# Side-chain swaps in a minibinder against a Synechococcus nuclease

The target was a nuclease from an unclassified Synechococcus, possibly a single domain of the protein.

Target sequence: MASLLTVGVPIAGAADVLQVRNGTLLQVGDGNRNYEVEMACIHVQPEEQEAAQAWLRQQLPRRTAVNLRPLGQEQGRLQARVRRIDSSDYLETGLMAAGLAEPASSAPAGCPV

Starting binder sequence: SEEEERRAFRVYVDHEGLSVIVFIFDPETPESTRVVAKFSDGTVKEVWVPIDENGNPSLVEVLQRLGLLQ

Folding the sequences together gives this model.
Amino acid sequence: MASLLTVGVPIAGAADVLQVRNGTLLQVGDGNRNYEVEMACIHVQPEEQEAAQAWLRQQLPRRTAVNLRPLGQEQGRLQARVRRIDSSDYLETGLMAAGLAEPASSAPAGCPV
Amino acid sequence: SEEEERRAFRVYVDHEGLSVIVFIFDPETPESTRVVAKFSDGTVKEVWVPIDENGNPSLVEVLQRLGLLQ
């Protein structure tokens, strides 16, 4: 018996935020398996890292479901815009609005103007 | 089923028509995972990706095997 999903009928909870590792780095997964996502489009200054991490933790309690908009990768780490699944606002935009991040100097295509 | 739910999870993605990917883990095939990719137009694709020594699949590998990331 296949323990697998049939075509057109996926069964699963959404991948959740497990940890905010720093002001731009999230760990996402299901507790047993996980992967890291670097937030695209922004740079967080070293002096803002702790506040940015705290801000993200307030937005992303453990097990918050998110949507990813991948823009690229660096050395196998996904770089993506991230939003909570129940929100239309991307988190990097919120960090900038809070004064905790600035636009990356080499932002890829797909970043907000 | 409850066991299927424990062995699968989905990642919501907004990229080139891809809307969700579902990782399906089978303890009898611990070196790889089946990924079901669902597109907004109703298209469904399937790829298999390796799991690293820590038990983690690569989202980058999934997207690369689907031709959606370089």

All structures, and all verdicts on whether binding rose, fell or held steady, were computed rather than measured.

## The first strand and the loop before the second helix

In this binder, R to S at position 7 with P to S at position 57 did not appreciably alter predicted binding. S7 and S57 only grazed target R33 and Y35, respectively, and the old residues had also made little contact. Binder F23 took over from V11 against target Y35. The starting design remained the parent, the best design so far.

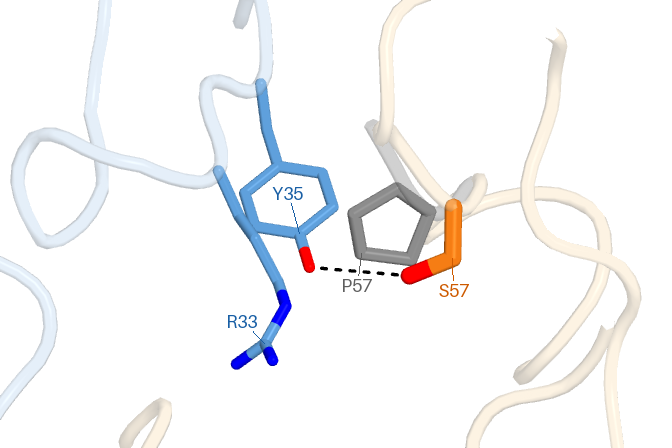
P to S at position 57 near target R33 and Y35, with the old side chain gray, the new one orange and target residues blue. Here and below, any dashes link polar atoms that lie close in one sampled model; the text goes by what most predictions agree on, which may be fewer bonds.

The candidate with E to V at position 4 and D to F at position 14 was dropped, with weaker predicted binding. Binder D14 had paired its backbone with target L68 and formed a salt bridge with target R69, whereas E4 hardly met the target. The candidate could not be placed reliably, so losing the acid at 14 was only a plausible cause.

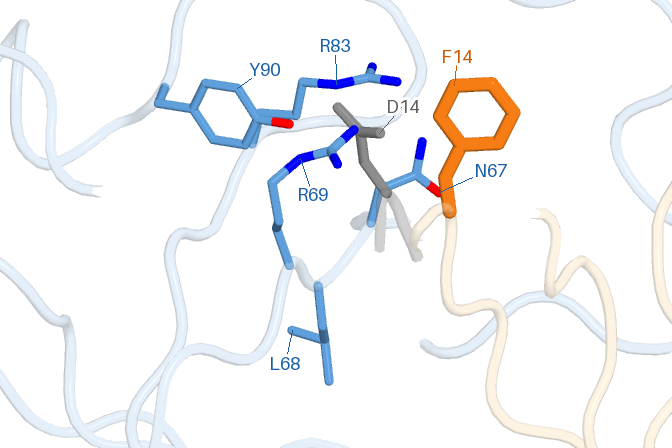
D to F at position 14, near target L68, R69 and R83.

E to I at position 5 with Y to S at position 12 appeared inconsequential for predicted binding, and the parent stood. Position 5 made no lasting contact. Binder Y12 had rested on target A14, N67 and I85; serine hydrogen-bonded to N67 and kept the backbone bond to target L68. This perhaps offset the lost packing and the loss of binder D14's salt bridge.

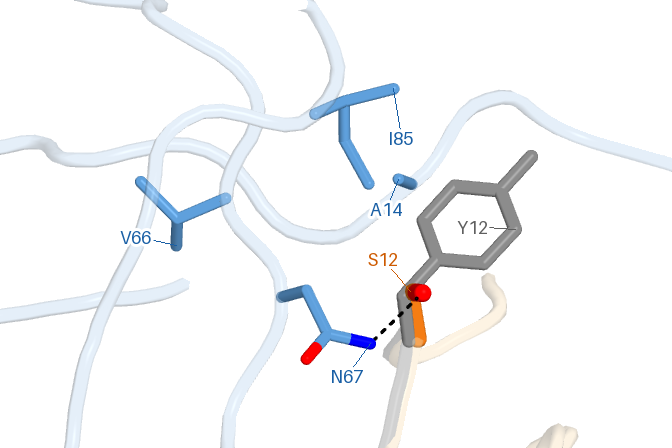
Y to S at position 12, beside target A14, N67 and I85.

## The second helix and nearby loops

In this binder, L to S at position 59 with L to R at position 69 was predicted to reduce binding sharply. Binder L59 had lain against target Y35 and L78, and binder L69 against target G72 and Q73. No dependable complex emerged, plausibly because two nonpolar contact residues had become polar. Both leucines stayed.

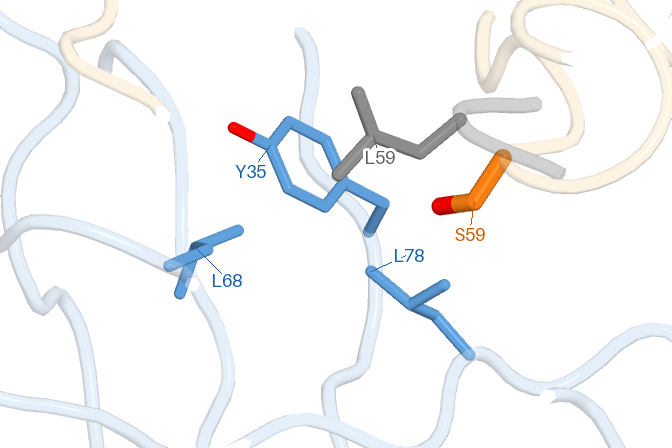
L to S at position 59, overlaid on the parent's pose near target Y35, L68 and L78.

The candidate with T to H at position 29 and Q to K at position 64 was discarded, as it was expected to bind worse. Binder T29 had lacked a steady partner, and Q64 had only brushed target Q73. These sparse contacts did not explain the decline, and the new binding geometry was uncertain.

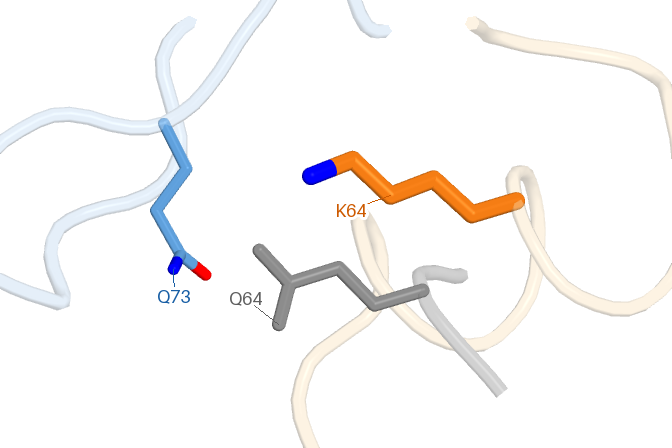
Q to K at position 64, beside target Q73.

E to D at position 4 with L to F at position 59 appeared detrimental to predicted binding and was not kept. Phenylalanine may have fitted poorly where leucine had met target Y35 and L78. Without a trustworthy pose or a single swap, however, the cause remained open.

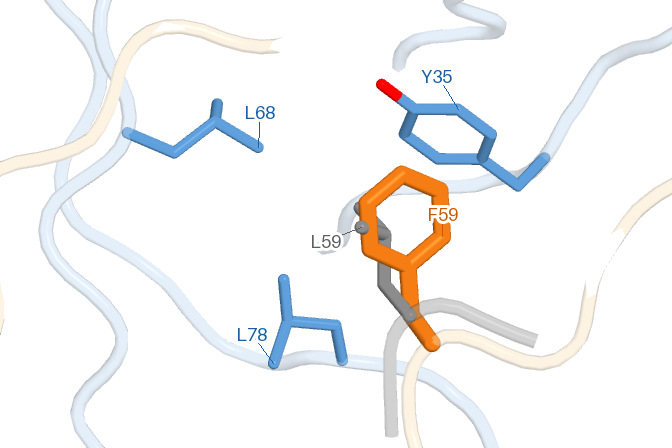
L to F at position 59, overlaid on the parent's pose near target Y35, L68 and L78.

## The first and second strands

In this binder, D to E at position 14 with I to V at position 24 boosted predicted binding, giving a new parent. E14 kept the backbone bond to target L68, exchanged the salt bridge to R69 for one to R83, and hydrogen-bonded to target Y90. Glutamate's extra methylene probably supplied the reach. Position 24 also shifted, from target L4 and L5 to P10, and binder E5 and A8 gained contacts, so neither swap could claim the gain alone.

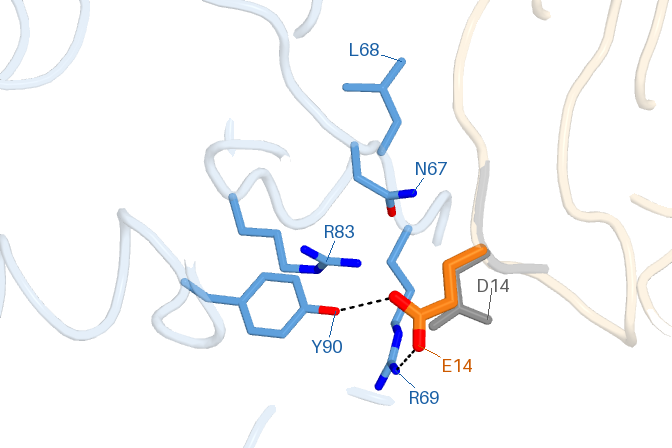
D to E at position 14, among target L68, R69, R83 and Y90.

The candidate with F to Y at position 9 and V to F at position 22 was rejected for poorer predicted binding. Y9 added a hydrogen bond to the backbone of target G29, but F22 lost valine's contact with target V9. Binder E5, A8 and R10 also gave up interactions with target A12 and G13, losses that may have outweighed the new bond.

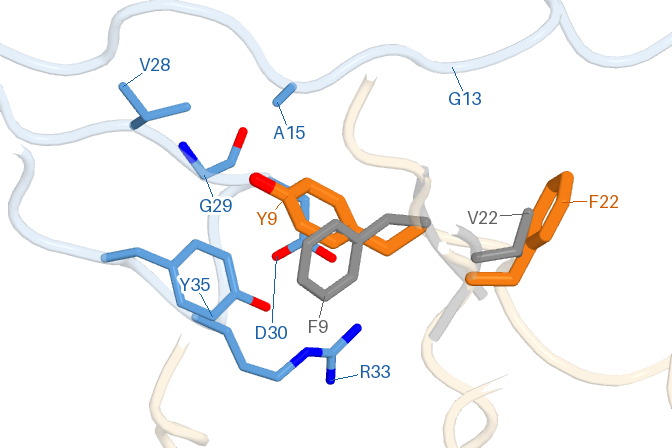
F to Y at position 9 and V to F at position 22, with target A15, G29, D30 and Y35.

R to E at position 10 with Y to H at position 12 appeared beneficial to predicted binding, and both swaps entered the parent. E10 lost arginine's hydrogen bond to the backbone of target A12 but stayed paired with G13 and A15 and gained packing against A14. H12, like tyrosine, met target N67, L68 and I85. Such similar contacts left the gain unexplained.

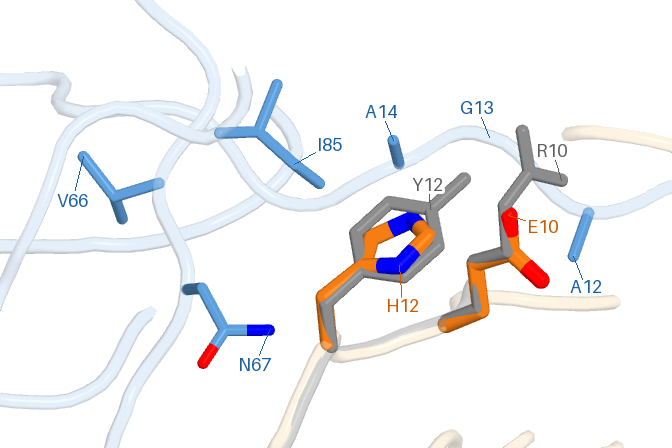
Y to H at position 12 and R to E at position 10, near target A12, A14, N67 and I85.

## The first strand and second helix together

In this binder, E to R at position 10 with V to I at position 60 greatly reduced predicted binding, so the parent was retained. R10 preserved the backbone pairing, while I60 added target R77 and G76 to valine's partners, Q73 and L78. Binder L69 lost its contact with target Q73, but these changes hardly accounted for so large a fall.

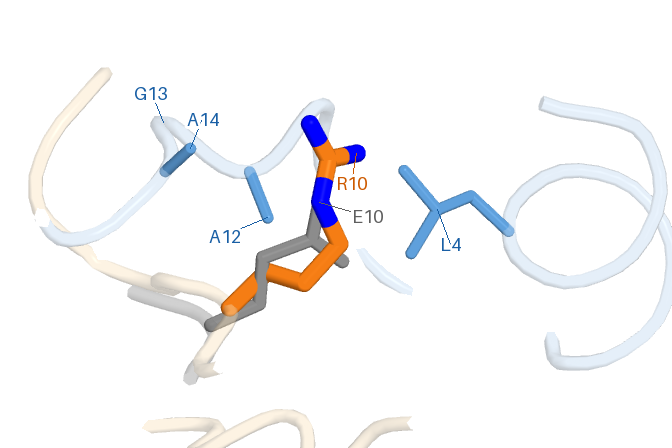
E to R at position 10, near target A12, G13 and A14.

The candidate with H to Y at position 12 and V to I at position 60 was set aside, being computed to bind worse. Y12 added target A14, and I60 again reached target G76 and R77. More contact did not mean a better prediction, and the reason was unclear.

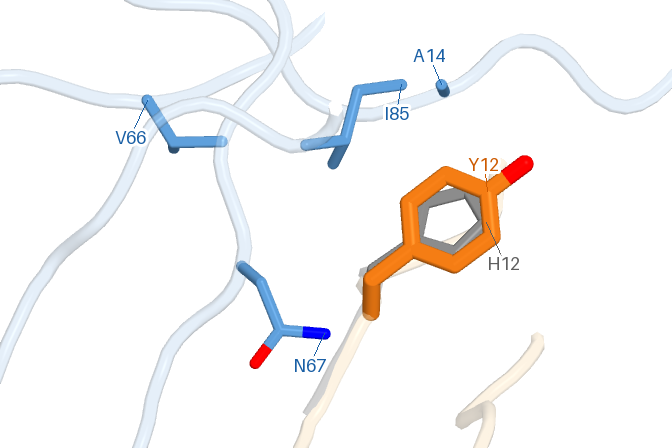
H to Y at position 12, beside target A14, N67 and I85.

R to M at position 34 with L to F at position 63 appeared harmful to modelled binding and was not adopted. Position 34 had no steady target contact. F63 touched target L78 as well as P70, but binder L69 lost target Q73 and contacts around target A12 rearranged. The bulkier ring may have disturbed the binder's seating.

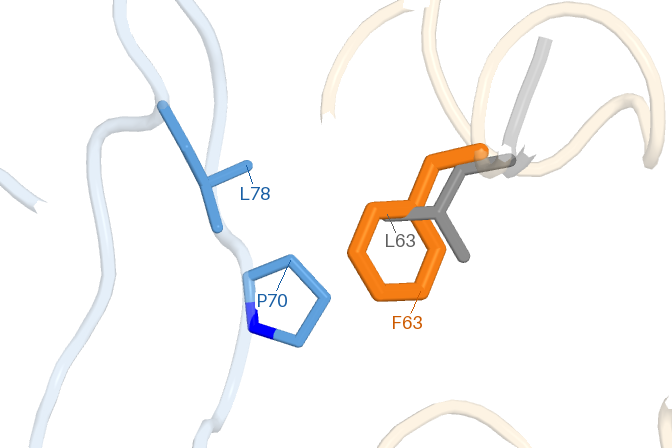
L to F at position 63, beside target P70 and L78.

In this binder, V to W at position 13 with V to I at position 24 was predicted to weaken binding severely, and both valines stayed. Binder V13 had sat against target P70, while V24 only skimmed the target. The candidate found no convincing pose. Since the starting design had accommodated I24, crowding by tryptophan was the likelier cause.

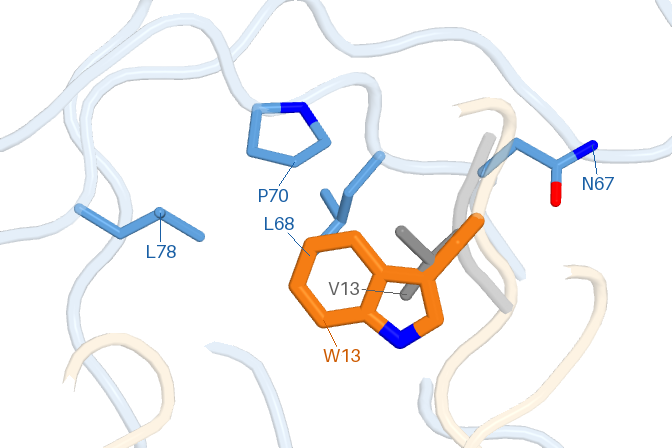
V to W at position 13, near target L68, P70 and L78.

## The loops and their neighbouring contacts

The candidate with E to R at position 10 and D to P at position 26 was a keeper, predicted to bind far better, and became the parent. R10 regained its hydrogen bond to the backbone of target A12. Binder F9, V11 and E14 gained contacts with target A14, A15 and N67, respectively, although binder A8 and H15 lost others. Position 26 made no steady contact before or after, so proline may have acted by stiffening its loop. Arginine at 10 had been on the losing side twice, which suggested that its value depended on the surrounding sequence.

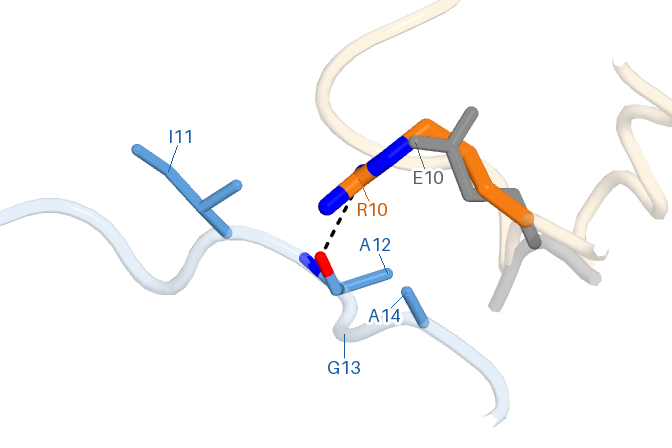
E to R at position 10, alongside target I11, A12, G13 and A14.

V to M at position 24 with V to I at position 60 appeared neutral for predicted binding, leaving the parent unchanged. M24 reached target Y35, where valine had merely grazed target R33, and I60 added target R77. Isoleucine was therefore either harmless in this setting or offset by methionine.

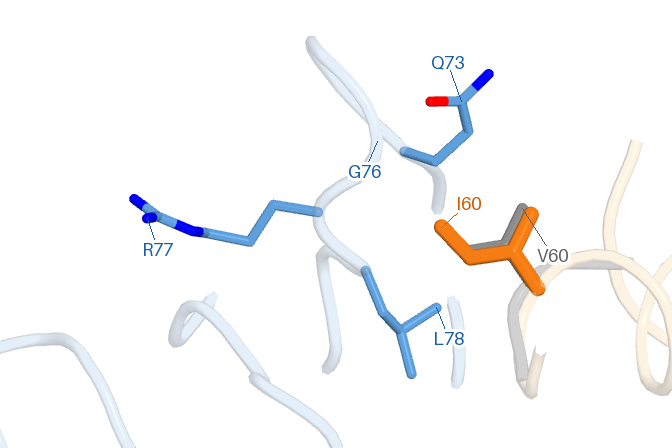
V to I at position 60, among target Q73, G76, R77 and L78.

In this binder, A to M at position 8 with F to E at position 9 lowered predicted binding steeply, and neither was retained. Position 8 remained peripheral. Binder F9 had nestled among target G13, A14, A15, G29, D30, R33 and Y35. Glutamate formed a salt bridge with R33 but surrendered much of that packing and brought a negative charge close to D30, probably a poor trade.

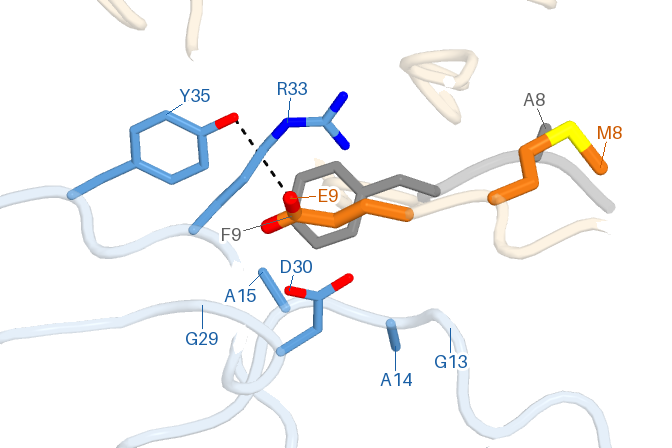
F to E at position 9 and A to M at position 8, near target A15, D30, R33 and Y35.

The candidate with H to Y at position 12 and E to Y at position 31 showed no clear gain or loss in predicted binding, so the parent stayed. Y12 kept the backbone bond to target L68 and the packing against I85, though not against N67. Position 31 found no steady partner, while binder N56 gained a hydrogen bond to the backbone of target N32.

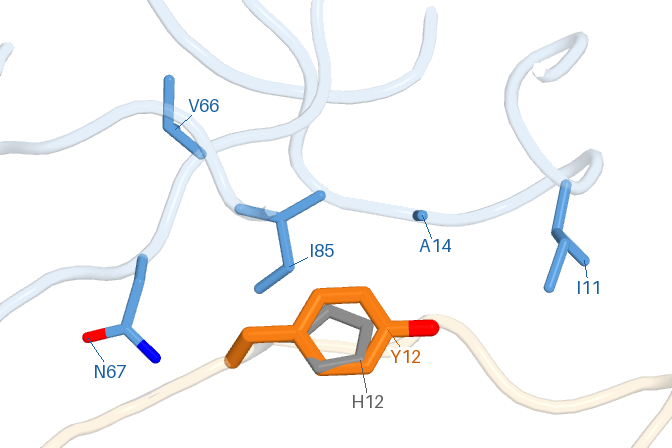
H to Y at position 12, near target A14, N67 and I85.

## The interface as a whole

The best design was the parent that introduced P26, predicted to bind far better than the start and modelled with a confident interface. It carried Y to H at position 12, D to E at position 14, I to V at position 24 and D to P at position 26. Position 10 had returned to arginine.

Final binder sequence: SEEEERRAFRVHVEHEGLSVIVFVFPPETPESTRVVAKFSDGTVKEVWVPIDENGNPSLVEVLQRLGLLQ

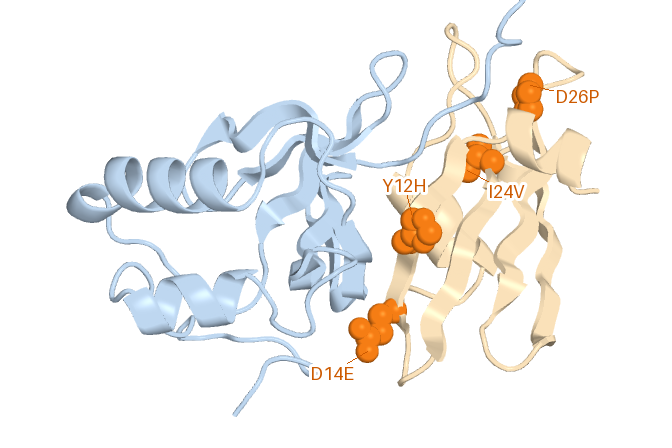
The final complex, with the target pale blue, the binder pale orange and side chains that differ from the start as orange spheres.

The predictions favored a binder strand that paired its backbone with target G13 and A15 through position 10, and with target L68 through positions 12 and 14. Along that strand, they favored phenylalanine at 9 among target A15, D30 and Y35, a compact valine at 13 against target P70, and glutamate at 14 within reach of target R83. Position 12 tolerated several side chains, with histidine in the best design. Arginine at 10 did best alongside proline at 26, although their effects were never separated.

In and beyond the second helix, the predictions favored moderately sized aliphatic residues: binder L59 against target Y35, V60 and L63 against target L78, and L69 near target P70 to G72. They argued against an acid at 9, aromatic bulk at 13, 14, 59 or 63, and polar replacements at 59 and 69, while isoleucine at 60 never accompanied a gain. Because every candidate combined two swaps, each of these preferences remained an inference.